The target is the large ribosomal subunit protein uL23, from bacteria.

Target sequence: MNIYDVIKKPLITEKTTVEKDDKNVIAFVVNGAANKIEIKAAVEKLFNAQVSAVNTVNVAGKTKRTAKGIGKRSNWKKAYVTLKEGSNVDFFEA

Starting nanobody, numbered sequentially along the chain: QVQLQESGGGLVQPGGSLRLSCAASGRTYNIQWASWFRQAPGKEREFVATAAWDVDLAFYADSVQGRFTVSRDNAKNTVYLQMNSLKPEDTAVYYCAINIKITPGTTEKYWGQGTQVTVSS

All structures here are computed models of the complex, and every binding outcome is a prediction drawn from them, not a measurement.

## Candidate 1: positions 57 and 59

Leu57Val and Phe59Asn, both in the binder's CDR2, come out far behind the starting design, the initial reference, in the prediction. In the reference, Leu57 rests against target Leu46, and Phe59 covers target Ile7, Lys8, Lys9, Pro10, Phe47 and Phe91. The candidate cannot be placed reliably on the target. Lost nonpolar surface is a plausible cause, though either substitution could be responsible.

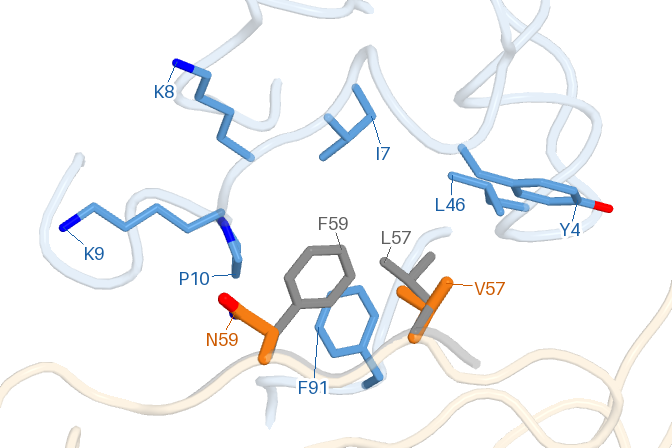
Phe59Asn and Leu57Val laid onto the reference pose near target Ile7 to Pro10 and Leu46, with old side chains gray, new ones orange and target residues blue. Throughout, dashed lines are the polar contacts of just the one model drawn; the description keeps to bonds found in a majority of the models.

## Candidate 2: position 101

Lys101Glu, in CDR3, is predicted to be damaging. The lysine lies against target Asn48, while the glutamate version has no dependable modelled pose. Charge reversal near the target's acidic C-terminal stretch may be unfavorable, but the lysine's contact alone does not explain the result.

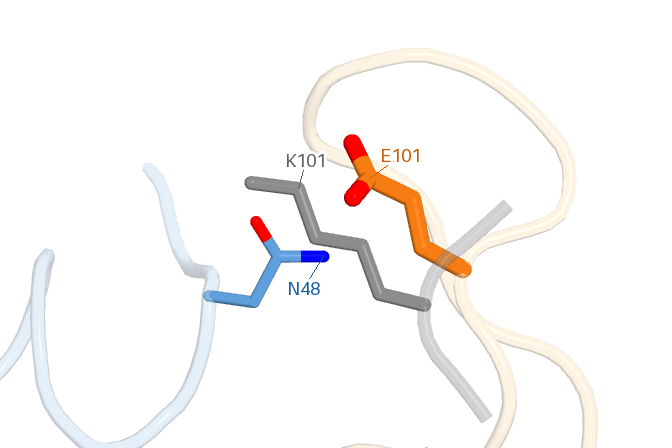
Lys101Glu beside target Asn48.

## Candidate 3: positions 35 and 106

Ser35Gly in CDR1 and Thr106Gln in CDR3 score level with the reference. Position 35 only grazes target Phe91 either way. Gln106 keeps the backbone hydrogen bond to target Asn48 and adds a bond to the backbone of target Gly86. Nearby bonds are both gained and lost, including the loss of binder Asn99's bond to target Asp90, so the changes may cancel. The starting design remains the reference.

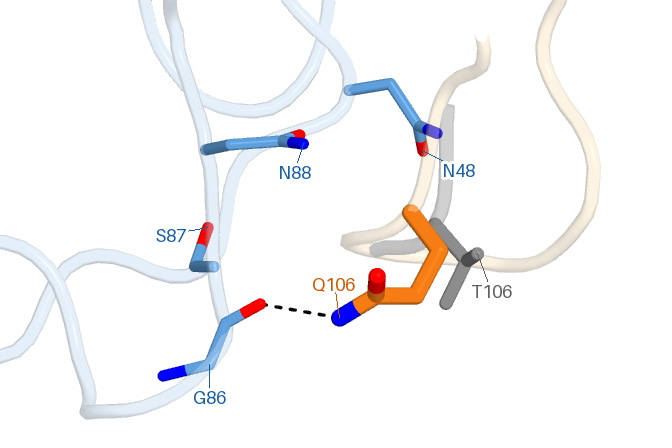
Thr106Gln with target Asn48, Gly86, Ser87 and Asn88.

## Candidate 4: positions 59 and 109

With Phe59Leu and the CDR3 substitution Lys109Asn, the candidate scores far below the reference. No trustworthy pose emerges. Leucine is hydrophobic but lacks the broad ring that covers target Ile7 to Pro10, and asparagine may be too short to replace the lysine's hydrogen bonds to the backbone of target Asp90 and Glu93. Their effects cannot be separated.

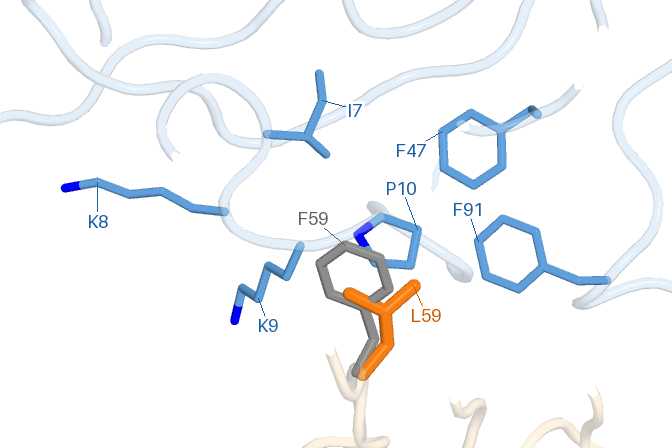
Phe59Leu laid onto the reference pose near target Ile7 to Pro10, Phe47 and Phe91.

## Candidate 5: positions 32 and 104

Gln32Leu in CDR1 and Pro104Arg in CDR3 are predicted to be tolerated, with no gain. Leu32 settles against target Asn48, which glutamine only brushed, while position 104 stays at the fringe of target Asn48 and Gln50. Elsewhere, binder Phe47 loses contact with target Ile12. Both substituted positions appear peripheral, and neither change is kept.

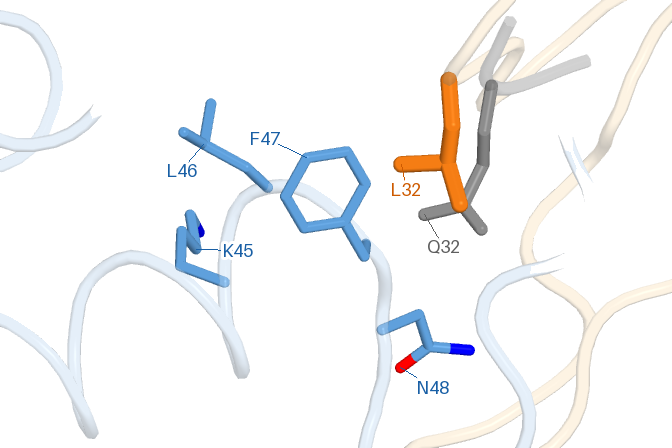
Gln32Leu beside target Lys45 to Asn48.

## Candidate 6: position 33

Trp33Asp, in CDR1, is predicted to be severely damaging. The tryptophan lies on target Leu46 and Phe47 and hydrogen-bonds to the Leu46 backbone. With aspartate, the binder's placement becomes uncertain. A small charged group is probably a poor partner for this hydrophobic patch on the target's helix.

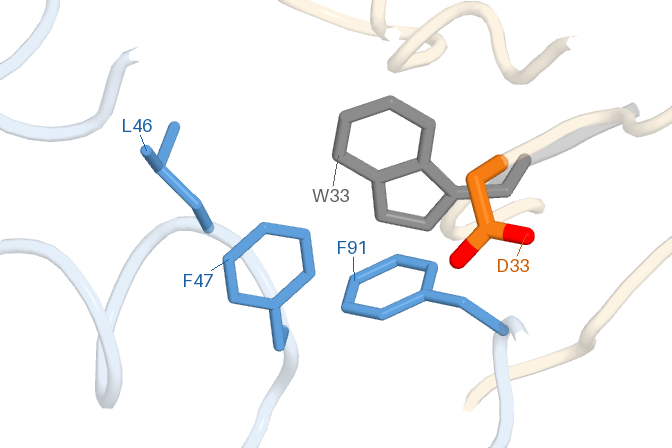
Trp33Asp with target Leu46, Phe47 and Phe91.

## Candidate 7: positions 59 and 105

Phe59Leu with Gly105Asn, in CDR3, falls far behind in the prediction. The reference's ring packing at 59 and backbone bond from 105 to target Asn48 give way to an unreliable pose. Every candidate so far without the ring at 59 has fared very badly, which suggests it matters, although each carried a second substitution.

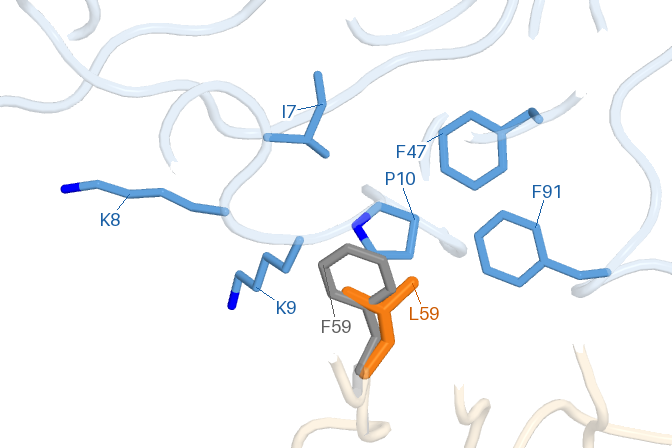
Phe59Leu overlaid on the reference pose by target Ile7 to Pro10, Phe47 and Phe91.

## Candidate 8: position 50

Thr50Ile, in CDR2, comes out ahead in the prediction. Threonine contacts target Phe91, whereas isoleucine reaches both Phe91 and Phe92. It keeps threonine's branched shape while replacing the hydroxyl with a longer hydrocarbon arm, which likely fills the space against these rings better. This candidate becomes the reference.

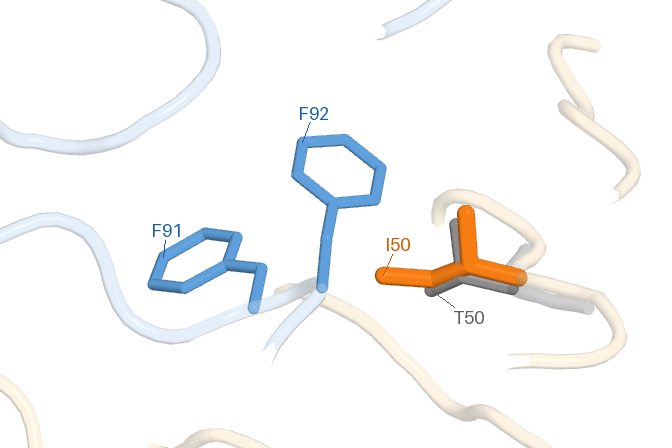
Thr50Ile against target Phe91 and Phe92.

## Candidate 9: positions 57 and 105

The modelled interface deteriorates with Leu57Thr and Gly105Lys. The shorter, more polar Thr57 leaves target Leu46 and merely skims target Tyr4. Lys105 lies against target Gln50, but the glycine's backbone bond to target Asn48 is gone. Either loss could contribute.

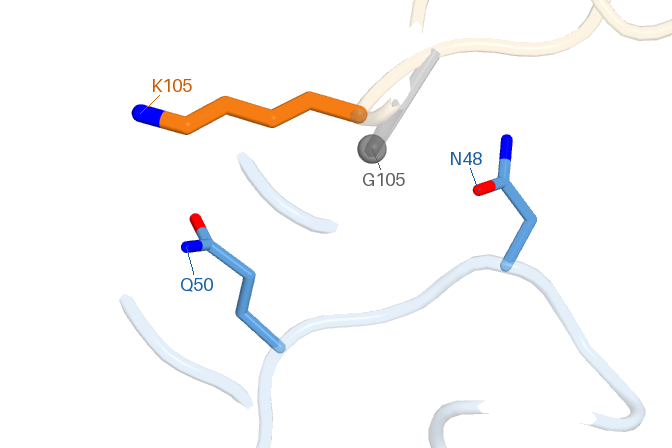
Gly105Lys near target Asn48 and Gln50.

## Candidate 10: position 35

Ser35His scores far below the reference. Where serine hardly meets target Phe91, histidine presses against it and hydrogen-bonds to its backbone. Binder Gly105 also gains backbone bonds, while binder Phe59 loses contact with target Phe92. These contacts do not readily explain so large a drop. Since glycine was tolerated here in a pair, crowding by the larger ring is one possibility.

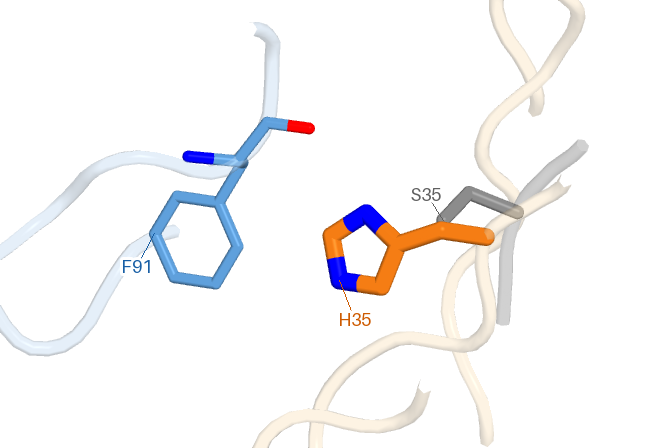
Ser35His beside target Phe91.

## Candidate 11: positions 106 and 107

Thr106Tyr and Thr107Asn, in CDR3, are predicted to be advantageous. Tyr106 retains the backbone bond to target Asn48 and adds packing against target Asn88. Thr107 simply rested on Asn48, but Asn107 hydrogen-bonds to that residue and to the backbone of target Phe47, Asn48 and Asn88, and also touches target Phe91. Binder Gly105 gains bonds to target Ser87 and Asn88.

An amide can both donate and accept hydrogen bonds, which probably suits the exposed backbone of these target loops. The gain belongs to the pair, and both substitutions enter the reference.

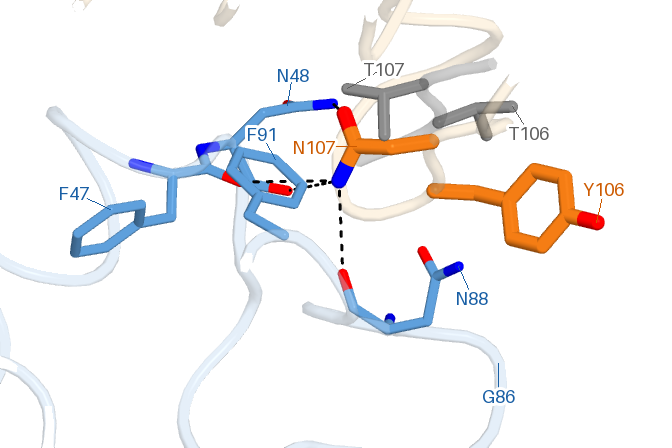
Thr106Tyr and Thr107Asn among target Phe47, Asn48, Gly86, Asn88 and Phe91.

## Candidate 12: position 33

Trp33Phe leaves the prediction essentially unchanged. Phenylalanine keeps the packing on target Phe47 and Phe91 but gives up the contact and hydrogen bond with target Leu46. Set beside the aspartate result, this suggests that an aromatic surface matters more here than the hydrogen bond. The reference keeps Trp33.

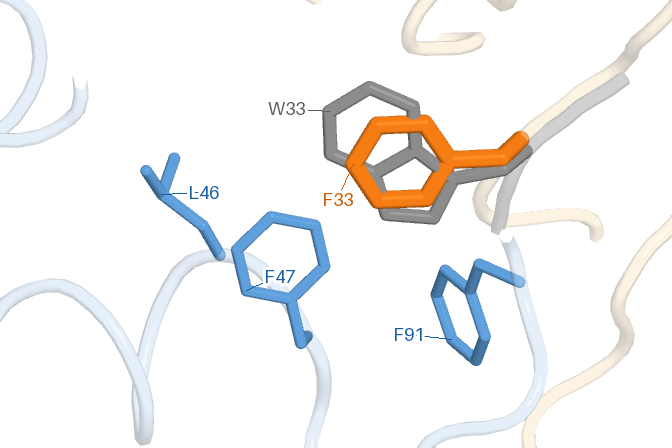
Trp33Phe with target Leu46, Phe47 and Phe91.

## Candidate 13: position 104

Pro104Val scores on a par with the reference. Valine leans on target Gln50, which proline barely reaches. A small nonpolar contact with a polar residue at the interface's edge apparently adds little, and Pro104 stays.

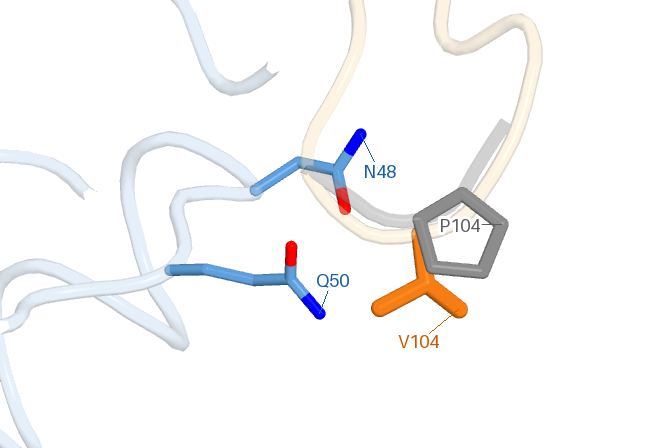
Pro104Val near target Asn48 and Gln50.

## Candidate 14: positions 32 and 105

Gln32Leu with Gly105Tyr is neutral in the prediction. Leu32 now meets target Phe91. Tyr105 keeps the backbone bond to target Asn48 and lies across target Ala49 and Gln50, but loses glycine's bonds to target Ser87 and Asn88. Binder Asn107 also sheds some contacts. New packing may offset the lost bonds, and the reference is unchanged.

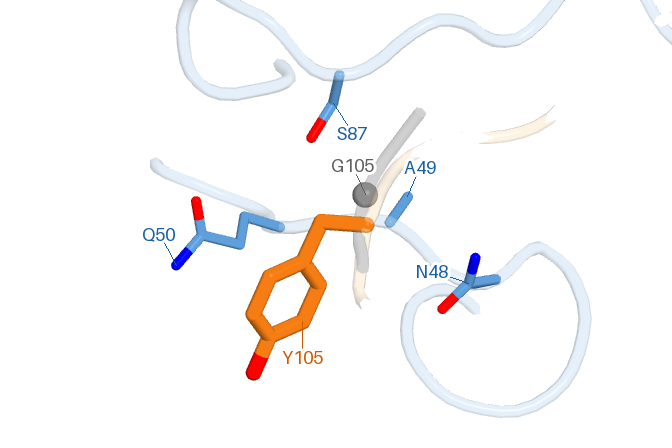
Gly105Tyr with target Asn48, Ala49, Gln50 and Ser87.

## Candidate 15: positions 34 and 59

The modelled interface improves with Ala34Gly, in CDR1, and Phe59Tyr. Position 34 makes no lasting target contact before or after. Tyr59 preserves the ring's packing on target Ile7 to Pro10 and Phe92, and adds a hydrogen bond to the Ile7 backbone. That bond is the visible gain, though an indirect effect of the glycine cannot be excluded. Both substitutions are carried forward.

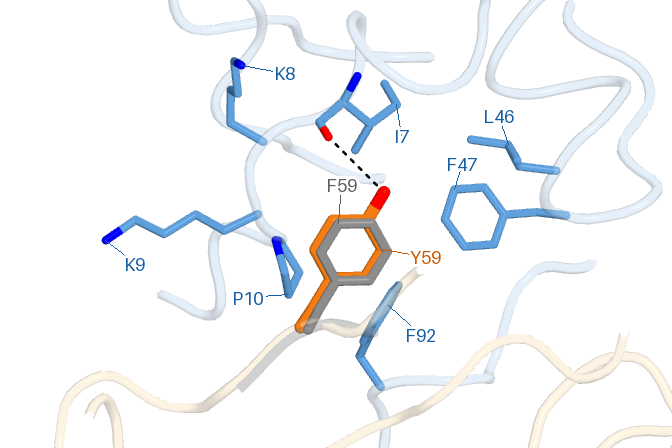
Phe59Tyr with target Ile7 to Pro10, Leu46, Phe47 and Phe92.

## Candidate 16: positions 104 and 105

Pro104Gly and Gly105Arg come out behind in the prediction. Gly104 stays marginal. Arg105 reaches the backbone of target Glu44 and lies along target Asn48 to Gln50, but the glycine's bonds to target Asn48, Ser87 and Asn88 disappear. Binder Thr103 and Tyr106 also lose their backbone bonds to Asn48. The new side-chain contacts seem not to compensate for the loop's lost backbone anchoring.

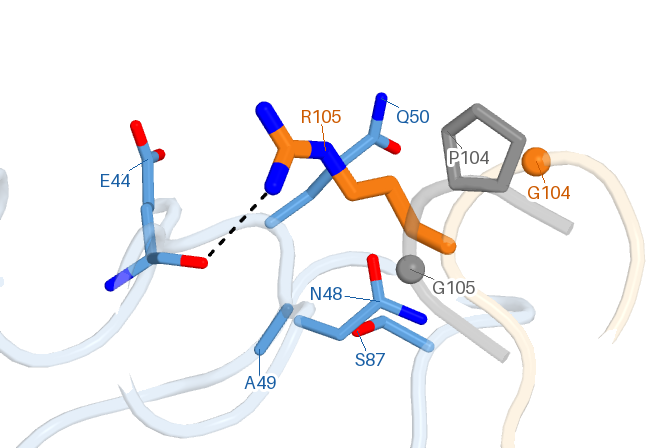
Pro104Gly and Gly105Arg near target Glu44, Asn48 to Gln50 and Ser87.

## Candidate 17: positions 50 and 104

Ile50Val with Pro104Lys scores below the reference. Valine keeps contact with target Phe91 but no longer reaches Phe92, and Lys104 rests on target Gln50. Binder Tyr59 also slips off target Phe92, meeting target Phe47 instead. Because position 104 has accepted arginine and valine, the shorter side chain at 50 is the likelier cause, though it is not tested alone.

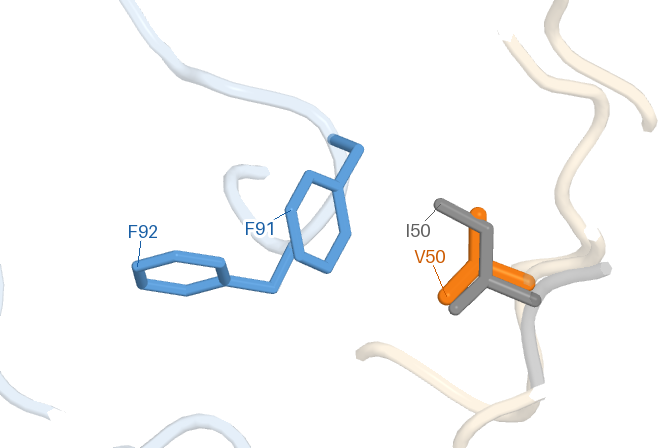
Ile50Val against target Phe91 and Phe92.

## Candidate 18: position 107

Asn107Gly is predicted to be damaging. Glycine retains only the backbone bond to target Asn88, giving up the rest of asparagine's bonding and packing around target Phe47, Asn48 and Phe91. Small gains at binder Gln32 and Gly105 do not make up the difference. This single substitution supports a direct role for the Asn107 side chain.

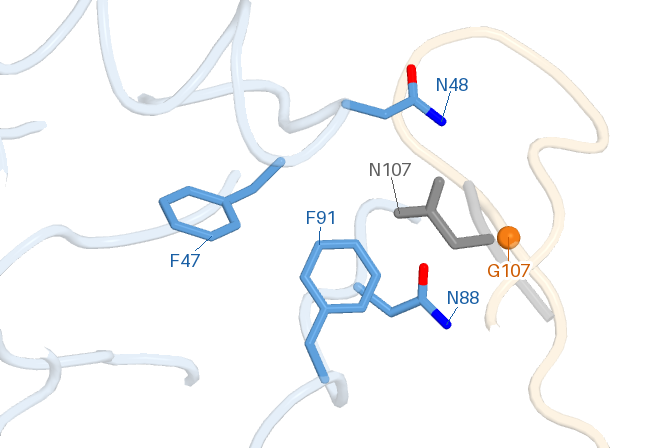
Asn107Gly with target Phe47, Asn48, Asn88 and Phe91.

## Best design and what the predictions favor

Candidate 15 is the best design overall, carrying Ala34Gly, Thr50Ile, Phe59Tyr, Thr106Tyr and Thr107Asn. It comes out far ahead of the start in the prediction, and its modelled interface is moderately confident.

Final sequence: QVQLQESGGGLVQPGGSLRLSCAASGRTYNIQWGSWFRQAPGKEREFVAIAAWDVDLAYYADSVQGRFTVSRDNAKNTVYLQMNSLKPEDTAVYYCAINIKITPGYNEKYWGQGTQVTVSS

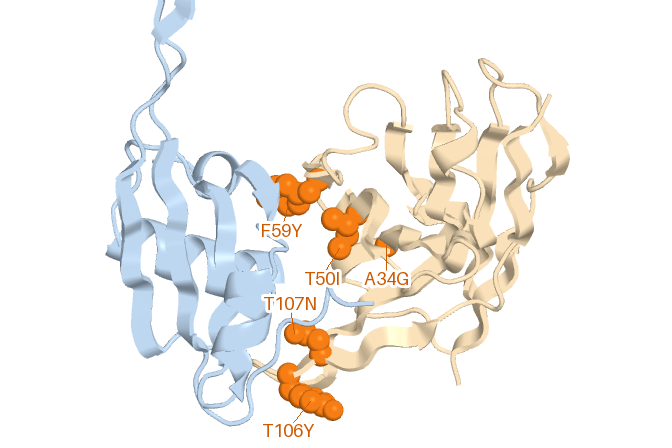
The final complex, with the target pale blue, the binder pale orange and side chains that differ from the start as orange spheres.

The predictions favor a binder that covers the target's hydrophobic surface and hydrogen-bonds to the neighboring loops. For the surface, they favor tryptophan or phenylalanine at binder position 33 against target Phe47 and Phe91, isoleucine at 50 to span target Phe91 and Phe92, and an aromatic ring at 59 over target Ile7 to Pro10, with tyrosine adding a backbone bond. For the loops, they favor Asn107, here alongside Tyr106, and a CDR3 backbone that stays bonded to target Asn48.

Lys101 is worth keeping, as are Leu57 and Lys109 on weaker evidence from paired substitutions. Positions 32 and 104 appear permissive. The predictions argue against acidic residues at 33 or 101, histidine at 35, and shortening the side chains at 50 or 107. In paired substitutions, they also disfavor losing the ring at 59 and placing long basic residues at 105.